Student: The target is the crossover junction endodeoxyribonuclease RusA: MRRYHITLPFPPSVNHYWYHAKGRHFIKEKGIQYRRSVMVEIVRLRLAVRFSGQIAVRVVANPPDRRKRDLDNLLKAPLDALQHAGVYEDDNQIIDLHIIRGEKVQGGKLDITLTLLEA

The starting binder is a nanobody: EVQLVESGGGLVQPGGSLTLSCAASGFTRPVHIIAWYRQAPGKKRELVAGILINGGDFYMDSVKGRFTISRDNAKNSVYLQMNSLRAEDTAVYYCATKGPTDSGVIDVWGQGTLVTVSS

This is the structural model for those sequences.
Amino acid sequence: MRRYHITLPFPPSVNHYWYHAKGRHFIKEKGIQYRRSVMVEIVRLRLAVRFSGQIAVRVVANPPDRRKRDLDNLLKAPLDALQHAGVYEDDNQIIDLHIIRGEKVQGGKLDITLTLLEA
Amino acid sequence: EVQLVESGGGLVQPGGSLTLSCAASGFTRPVHIIAWYRQAPGKKRELVAGILINGGDFYMDSVKGRFTISRDNAKNSVYLQMNSLRAEDTAVYYCATKGPTDSGVIDVWGQGTLVTVSS
């Protein structure tokens, strides 16, 4: 069992990440930029490994301000970006998912603990 | 058996251009990301750019707008087009990947190719 600590940028809102047209999801420019930021961190950590086993994900979300935000919406961009960067192949590999709201931090951030469960 | 081989380094004047190649061989599965790193004399090795198997790319700020990474899946090769070269781009350039195997994850580096930018 291997554990990794990852700090990611605070995600853009879901409305700024995707739009829907012709029955399909399309990524917006802020989503593309977010994916790139995450990819840089994943390459630095050497985590683009397409892990095929079960995964536990724990997130502390430190918002940039005191706006109300649904915690589940905060998960969408980082989970998409981690999959896009090739950390894991499919969201169904995540068997344990936990998020809490942390303190306000200038610019915001997500502190993620990723555990690769080799069973 | 699994290897990455860089080529295309050389001596170039400031403002000049070079194209580096990274040829991958011996992999049983497509690698998700191939990234370029560089190491200047007396400095730590640093990330430069990377490219996903699906064509997504990223660049570090020091090279953004001057370097372009591309991938030719038919030749199993990745290219780094370096334009507007500066003296600070002088370094040994390495391509690297990390990918899954039957027994874990392997860390693969090329031998490096020297780029010298000198007036």

How does it sit?

Tutor: Its Ile33, Leu47, Leu52, Phe58 and Met60 cover a helical target patch of Met39, Val40 and Val43. Its Tyr37, Lys98, Asp107 and Trp109 surround target loop residue Arg46, while CDR1 reaches target Arg50. Numbering is sequential along each chain. All structures and binding effects here are predicted, not measured.

Student: Binder Arg29 forms a salt bridge with target Glu89 near target Arg50, and Thr97 grazes target Arg46. How would you classify R29K with T97V?

Tutor: As strongly affinity-reducing, by prediction. No reliable pose emerges, so neither change can be singled out.

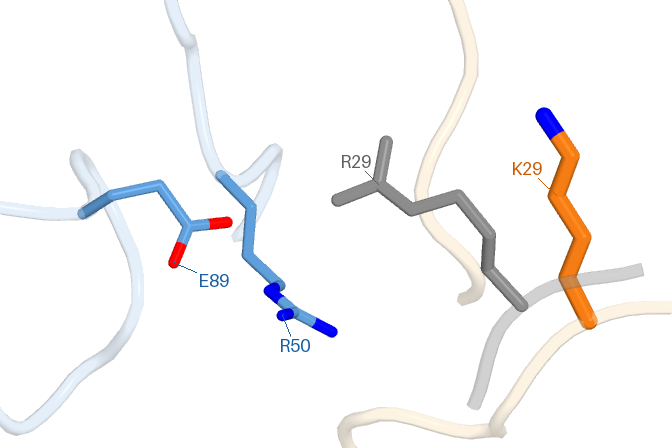
R29K beside target Arg50 and Glu89, with the old side chain gray, the new one orange and target residues blue. The close-ups each come from a single predicted structure, whose polar contacts are dashed; some don't hold up in repeat predictions, and the text doesn't count them.

Student: Binder Asp57 makes a salt bridge and a backbone hydrogen bond with target Arg36, and Pro100 brushes target Val49. Should I worry about D57T with P100L?

Tutor: Yes, binding is predicted to worsen. The pose is uncertain, though losing the salt bridge may contribute.

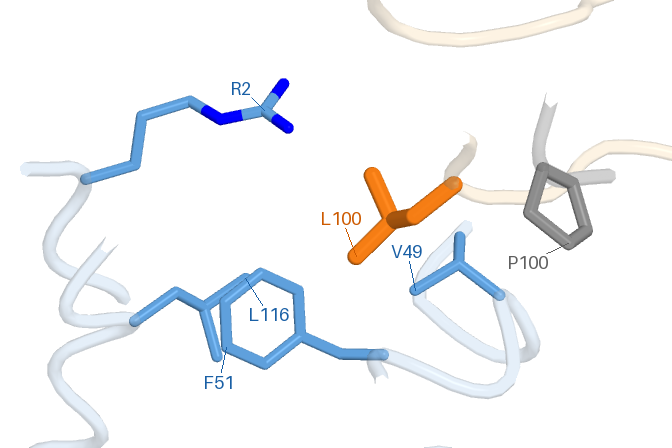
P100L overlaid on the earlier pose, near target Val49 and Phe51.

Student: Binder His32 rests on target Arg50 and Gly86 and hydrogen-bonds to the target backbone at His84 and Gly86. Should H32N be avoided when paired with D57I, which replaces target Arg36's partner?

Tutor: Yes, predicted binding drops. The mutant has no dependable placement, and either change could disturb polar contacts.

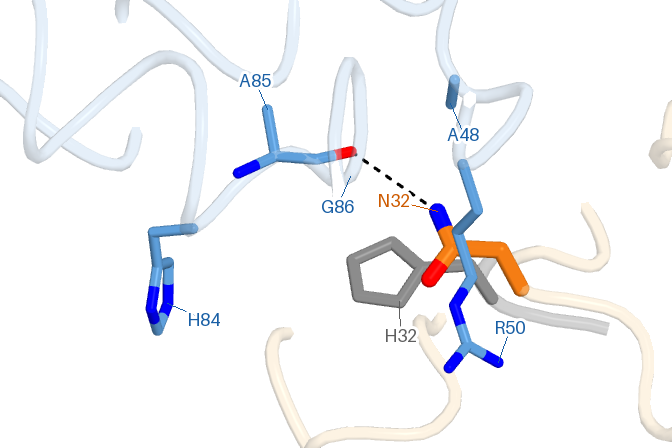
H32N near target Arg50, His84 and Gly86.

Student: Binder Ile33 lies against target Met39 and Val43. Is binding preserved with I33R?

Tutor: No, it is predicted to fall sharply, with no settled pose. A long, charged side chain probably suits this hydrophobic patch poorly.

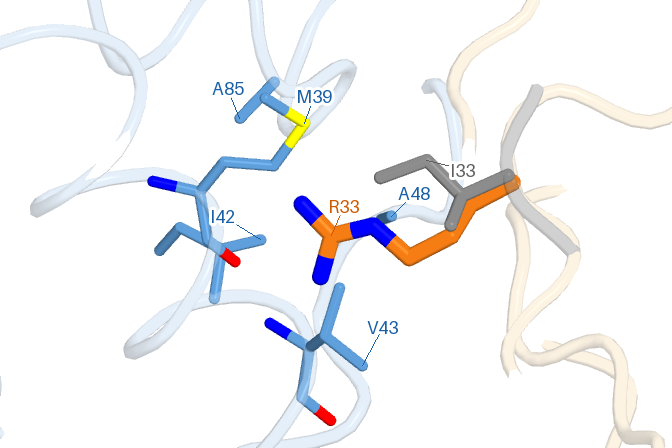
I33R overlaid on the earlier pose, near target Met39 and Val43.

Student: I need a binder at least as good as the current lead. H32K alters the contact with target Arg50, His84 and Gly86, and N54T replaces a residue skimming that histidine. Does the pair clear the bar?

Tutor: No, it is predicted to fall short. Lys32 only grazes target Arg50, His84 and Ala85, and Thr54 makes no steady contact. The lost His32 hydrogen bonds may matter, as may the one lost between binder Tyr37 and target Arg46.

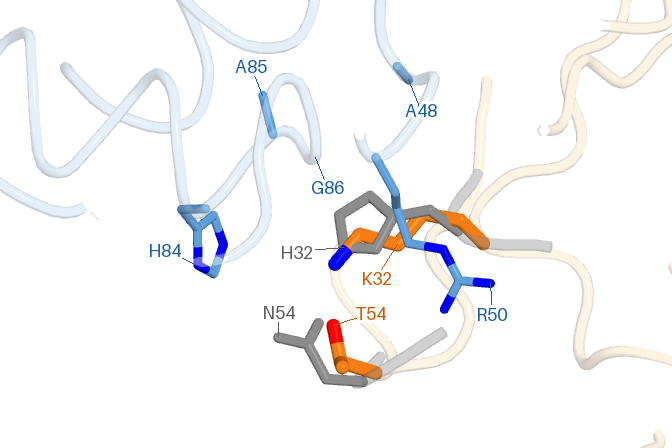
H32K and N54T near target Arg50, His84 and Ala85.

Student: Binder Phe58 covers target Met39, Val40 and Val43. Is F58V affinity-enhancing, affinity-reducing or neutral?

Tutor: Strongly enhancing, by prediction, and this mutant becomes the current lead. Valine touches the same residues, but the pose shifts. Binder Ile33 and Ala35 now meet target Arg46, and His32 trades target His84 and Gly86 for Val49. The smaller hydrophobic side chain probably lets the nanobody settle against the target loop.

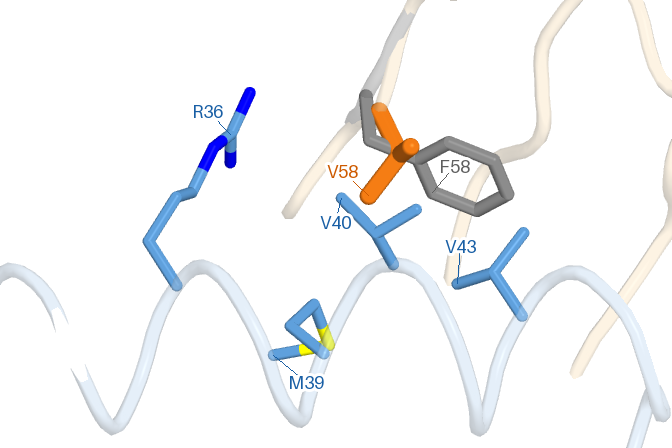
F58V near target Met39, Val40 and Val43, with the old binder overlaid on the new pose.

Student: Binder Ile33 now touches target Val43, Arg46 and Ala48, and Asp107 forms a salt bridge with that arginine. Might I33D with D107W wreck binding?

Tutor: Yes, a large loss is predicted, without a trustworthy pose. Burying a carboxylate and removing the salt bridge could both be costly.

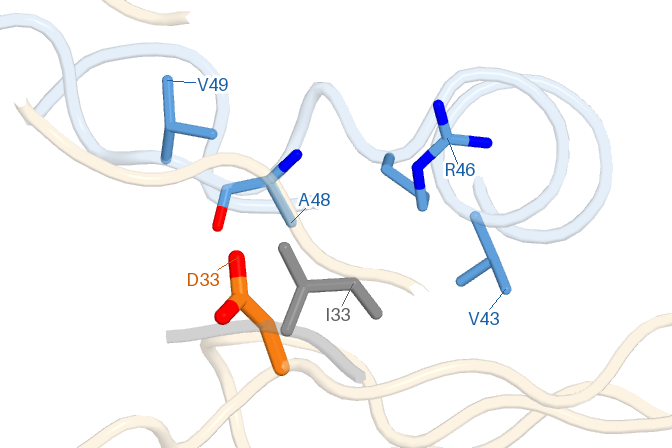
I33D overlaid on the earlier pose, near target Val43, Arg46 and Ala48.

Student: Binder Lys98 hydrogen-bonds to the backbone of target Leu45 and lies along target Arg46 and Leu47, while Gly104 has no steady contact. Should K98P with G104E be avoided?

Tutor: Yes, predicted binding drops steeply. Pro98 meets target Val49, Glu104 brushes target Arg2, and the pose shifts, taking binder Ile33 and Ala35 off target Arg46. That looser enclosure may explain the loss.

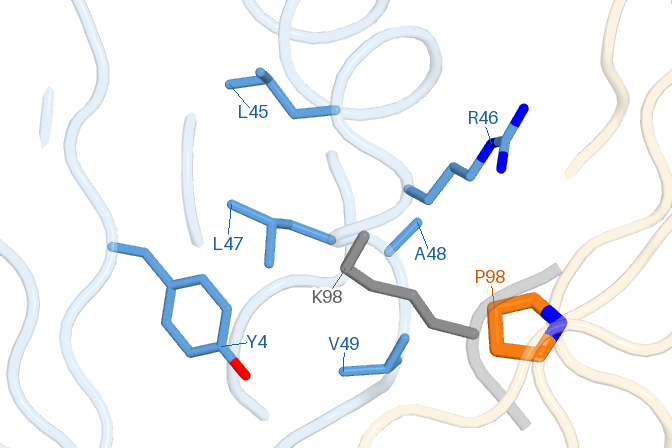
K98P near target Leu45, Arg46 and Val49.

Student: Binder Lys98 also puts a positive charge near target Arg46. Does binding survive K98D?

Tutor: No, it is predicted to be much weaker, and the pose is unresolved. Lysine's reach and hydrogen bond apparently outweigh any benefit of reversing the charge.

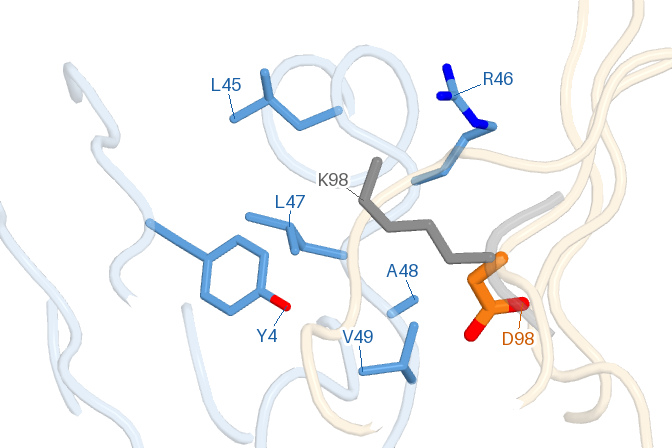
K98D overlaid on the earlier pose, near target Leu45, Arg46 and Leu47.

Student: Binder Val105 touches target Val49, and Asp107 pairs with target Arg46. Is V105L with D107T at least as good as the current lead?

Tutor: No, it falls short in the prediction. Leu105 reaches target Tyr4, Val49 and Leu116, but Thr107 hardly contacts target Arg46, which also loses binder Ala35 and Ala96. The missing salt bridge probably outweighs the added packing.

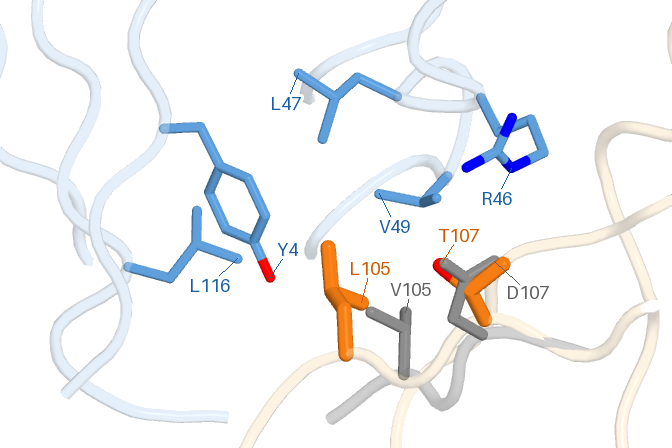
V105L and D107T near target Tyr4, Arg46, Val49 and Leu116.

Student: Binder Ala35 sits against target Arg46, and Val105 against target Val49. How does A35D with V105Y classify?

Tutor: As strongly reducing predicted affinity. Asp35 contacts target Val43 instead of pairing with the arginine, and Tyr105 lies on target Val49 and Phe51. Binder Ala96 and Lys98 lose contacts with the target loop, suggesting a disturbed fit from either change.

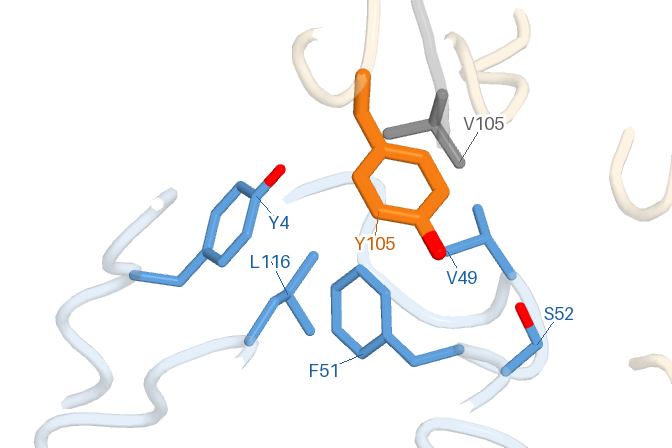
V105Y near target Val49 and Phe51.

Student: Binder Val58 covers target Met39, Val40 and Val43, while Asp107 holds target Arg46. Should V58E with D107L worry me?

Tutor: Yes, binding is predicted to worsen greatly, with no convincing pose. Adding charge at a hydrophobic patch and removing it from a salt bridge are both plausible causes.

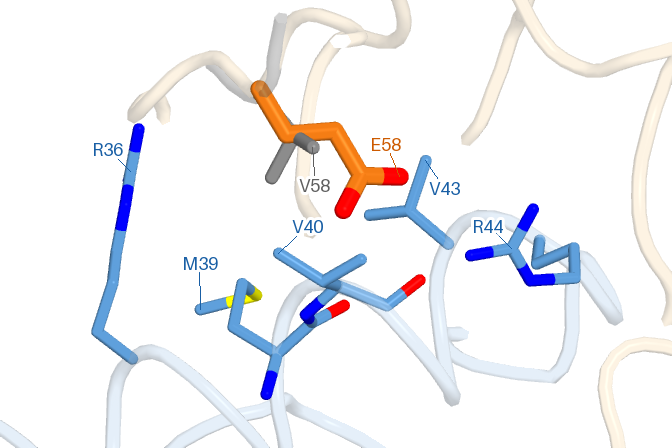
V58E overlaid on the earlier pose, near target Met39, Val40 and Val43.

Student: Should I avoid I33L, where the binder's isoleucine nestles against target Val43, Arg46 and Ala48?

Tutor: Not necessarily; it is predicted to be neutral. Leucine keeps those contacts, although binder Ala35 slips off target Arg46. Similar size and hydrophobicity seem sufficient. The current lead keeps isoleucine.

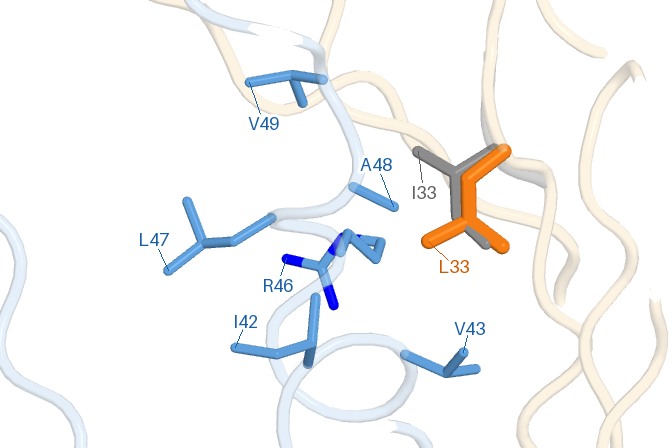
I33L near target Val43, Arg46 and Ala48.

Student: Is binding preserved when D107F alone replaces the binder's salt bridge to target Arg46?

Tutor: No, it is greatly reduced in the prediction, and no clear pose emerges. This single change suggests that an aromatic ring cannot stand in for the carboxylate.

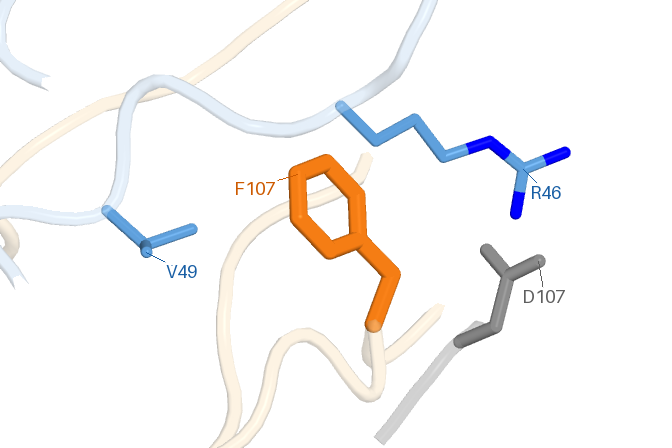
D107F near target Arg46 and Val49.

Student: Binder Pro100 now has no steady contact, and Val105 touches target Val49. Does P100L with V105I at least match the current lead?

Tutor: Yes, it is predicted to surpass it, and both changes carry forward. Leu100 lies on target Val49 and Phe51, while Ile105 reaches target Tyr4, Val49 and Leu116. Fuller coverage of this hydrophobic surface probably helps, though the credit cannot be divided.

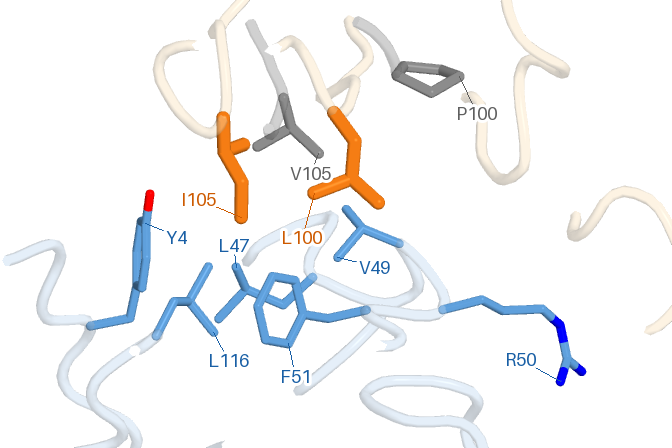
P100L and V105I near target Tyr4, Val49, Phe51 and Leu116.

Student: Binder Lys98 still bonds to the backbone of target Leu45 and flanks target Arg46. How would you classify K98P alone?

Tutor: As affinity-reducing, by prediction. Proline touches target Arg46 and Val49 but cannot donate that hydrogen bond, and binder Ile33 and Ala35 leave the arginine. A new bond from binder Tyr37 to the backbone of target Val43 apparently fails to compensate.

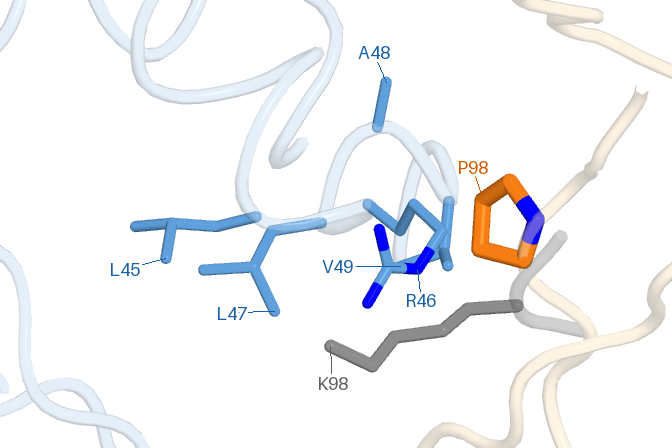
K98P near target Leu45, Arg46 and Val49.

Student: Binder Val58 now rests on target Val40 and Val43, and Ser103 grazes target Arg2. Is V58M with S103G cause for worry?

Tutor: Yes, predicted binding is far weaker. Met58 contacts target Met39 and Val40, Gly103 has no stable partner, and binder Lys98 loses its hydrogen bond. The longer methionine may unseat the binder, though glycine could also loosen CDR3.

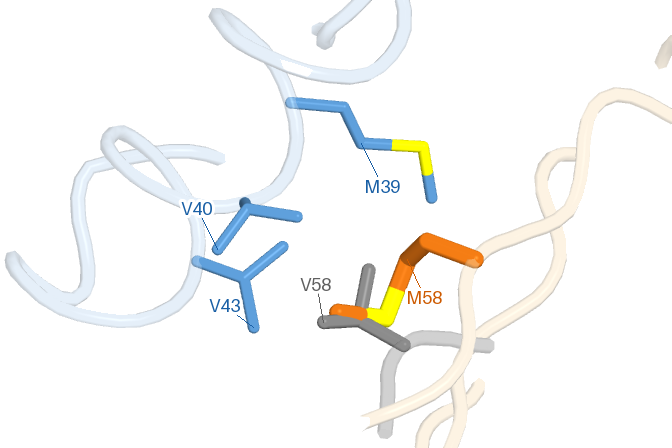
V58M near target Met39, Val40 and Val43.

Student: V58F changes that same contact with target Val40 and Val43, and G104E replaces a glycine brushing target Arg2. Should the pair be avoided?

Tutor: Yes, predicted binding drops sharply, leaving no reliable pose. That fits a preference for valine at binder position 58, but Glu104 may contribute.

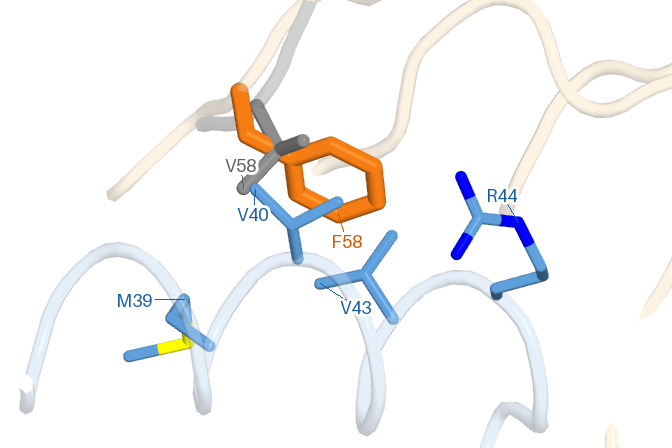
V58F overlaid on the earlier pose, near target Val40 and Val43.

Student: Binder His32 lies on target Val49 and Arg50, and Lys98 engages target Leu45 and Arg46. Is binding preserved with H32N and K98S?

Tutor: No, it is predicted to be reduced. Asn32 and Ser98 hydrogen-bond to the target backbone at Ala48 and Arg46 respectively, but binder Ile33, Ala35 and Ala96 lose their hold on that arginine. The new bonds seem not to repay the lost packing.

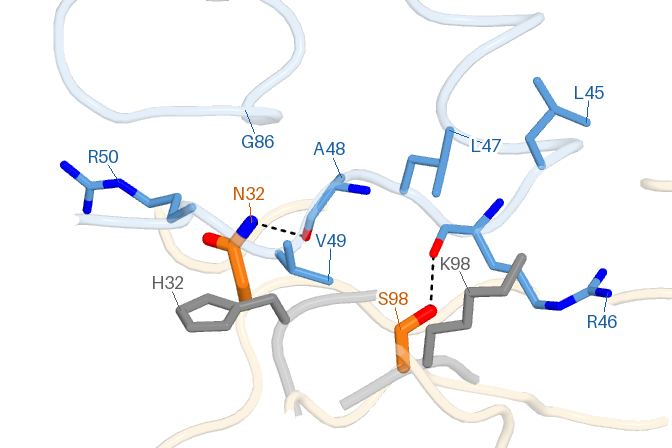
H32N and K98S near target Arg46, Ala48 and Arg50.

Student: Which design comes out best overall?

Tutor: The one carrying F58V, P100L and V105I, which has a confidently modelled interface and is predicted to bind far better than the start: EVQLVESGGGLVQPGGSLTLSCAASGFTRPVHIIAWYRQAPGKKRELVAGILINGGDVYMDSVKGRFTISRDNAKNSVYLQMNSLRAEDTAVYYCATKGLTDSGIIDVWGQGTLVTVSS

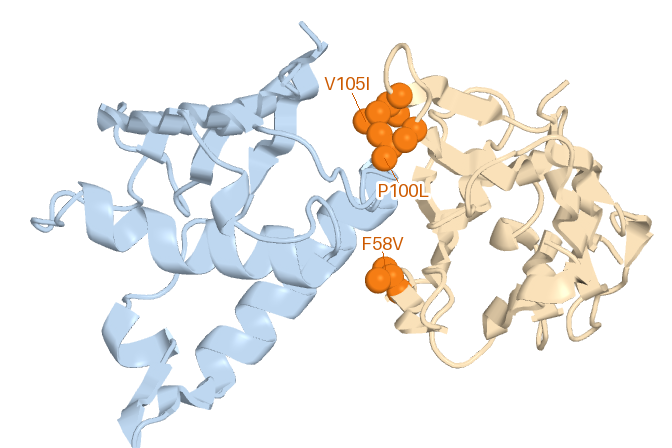
The final complex, with the target pale blue, the binder pale orange and the side chains changed by F58V, P100L and V105I as orange spheres.

Student: What does this target want from a binder?

Tutor: The predictions favor enclosing target Arg46. Binder Asp107 supplies the opposite charge, Tyr37 a hydrogen bond, and Ile33, Ala35, Ala96 and Trp109 the packing. Binder Lys98 lies alongside despite its like charge, reaching the backbone of target Leu45.

They also favor aliphatic side chains on the neighboring hydrophobic surfaces. On the binder, that means compact valine at 58 against target Val40 and Val43, isoleucine or leucine at 33, and Leu100 together with Ile105 over target Tyr4, Val49, Phe51 and Leu116. Binder His32 is worth keeping against target Val49 and Arg50, though its replacements all come with other changes.

They disfavor charge at binder position 33, proline or aspartate at 98, and giving up the carboxylate at 107. Bulk at 58 also looks costly: a larger side chain can touch the same patch while keeping the rest of the binder from settling into place.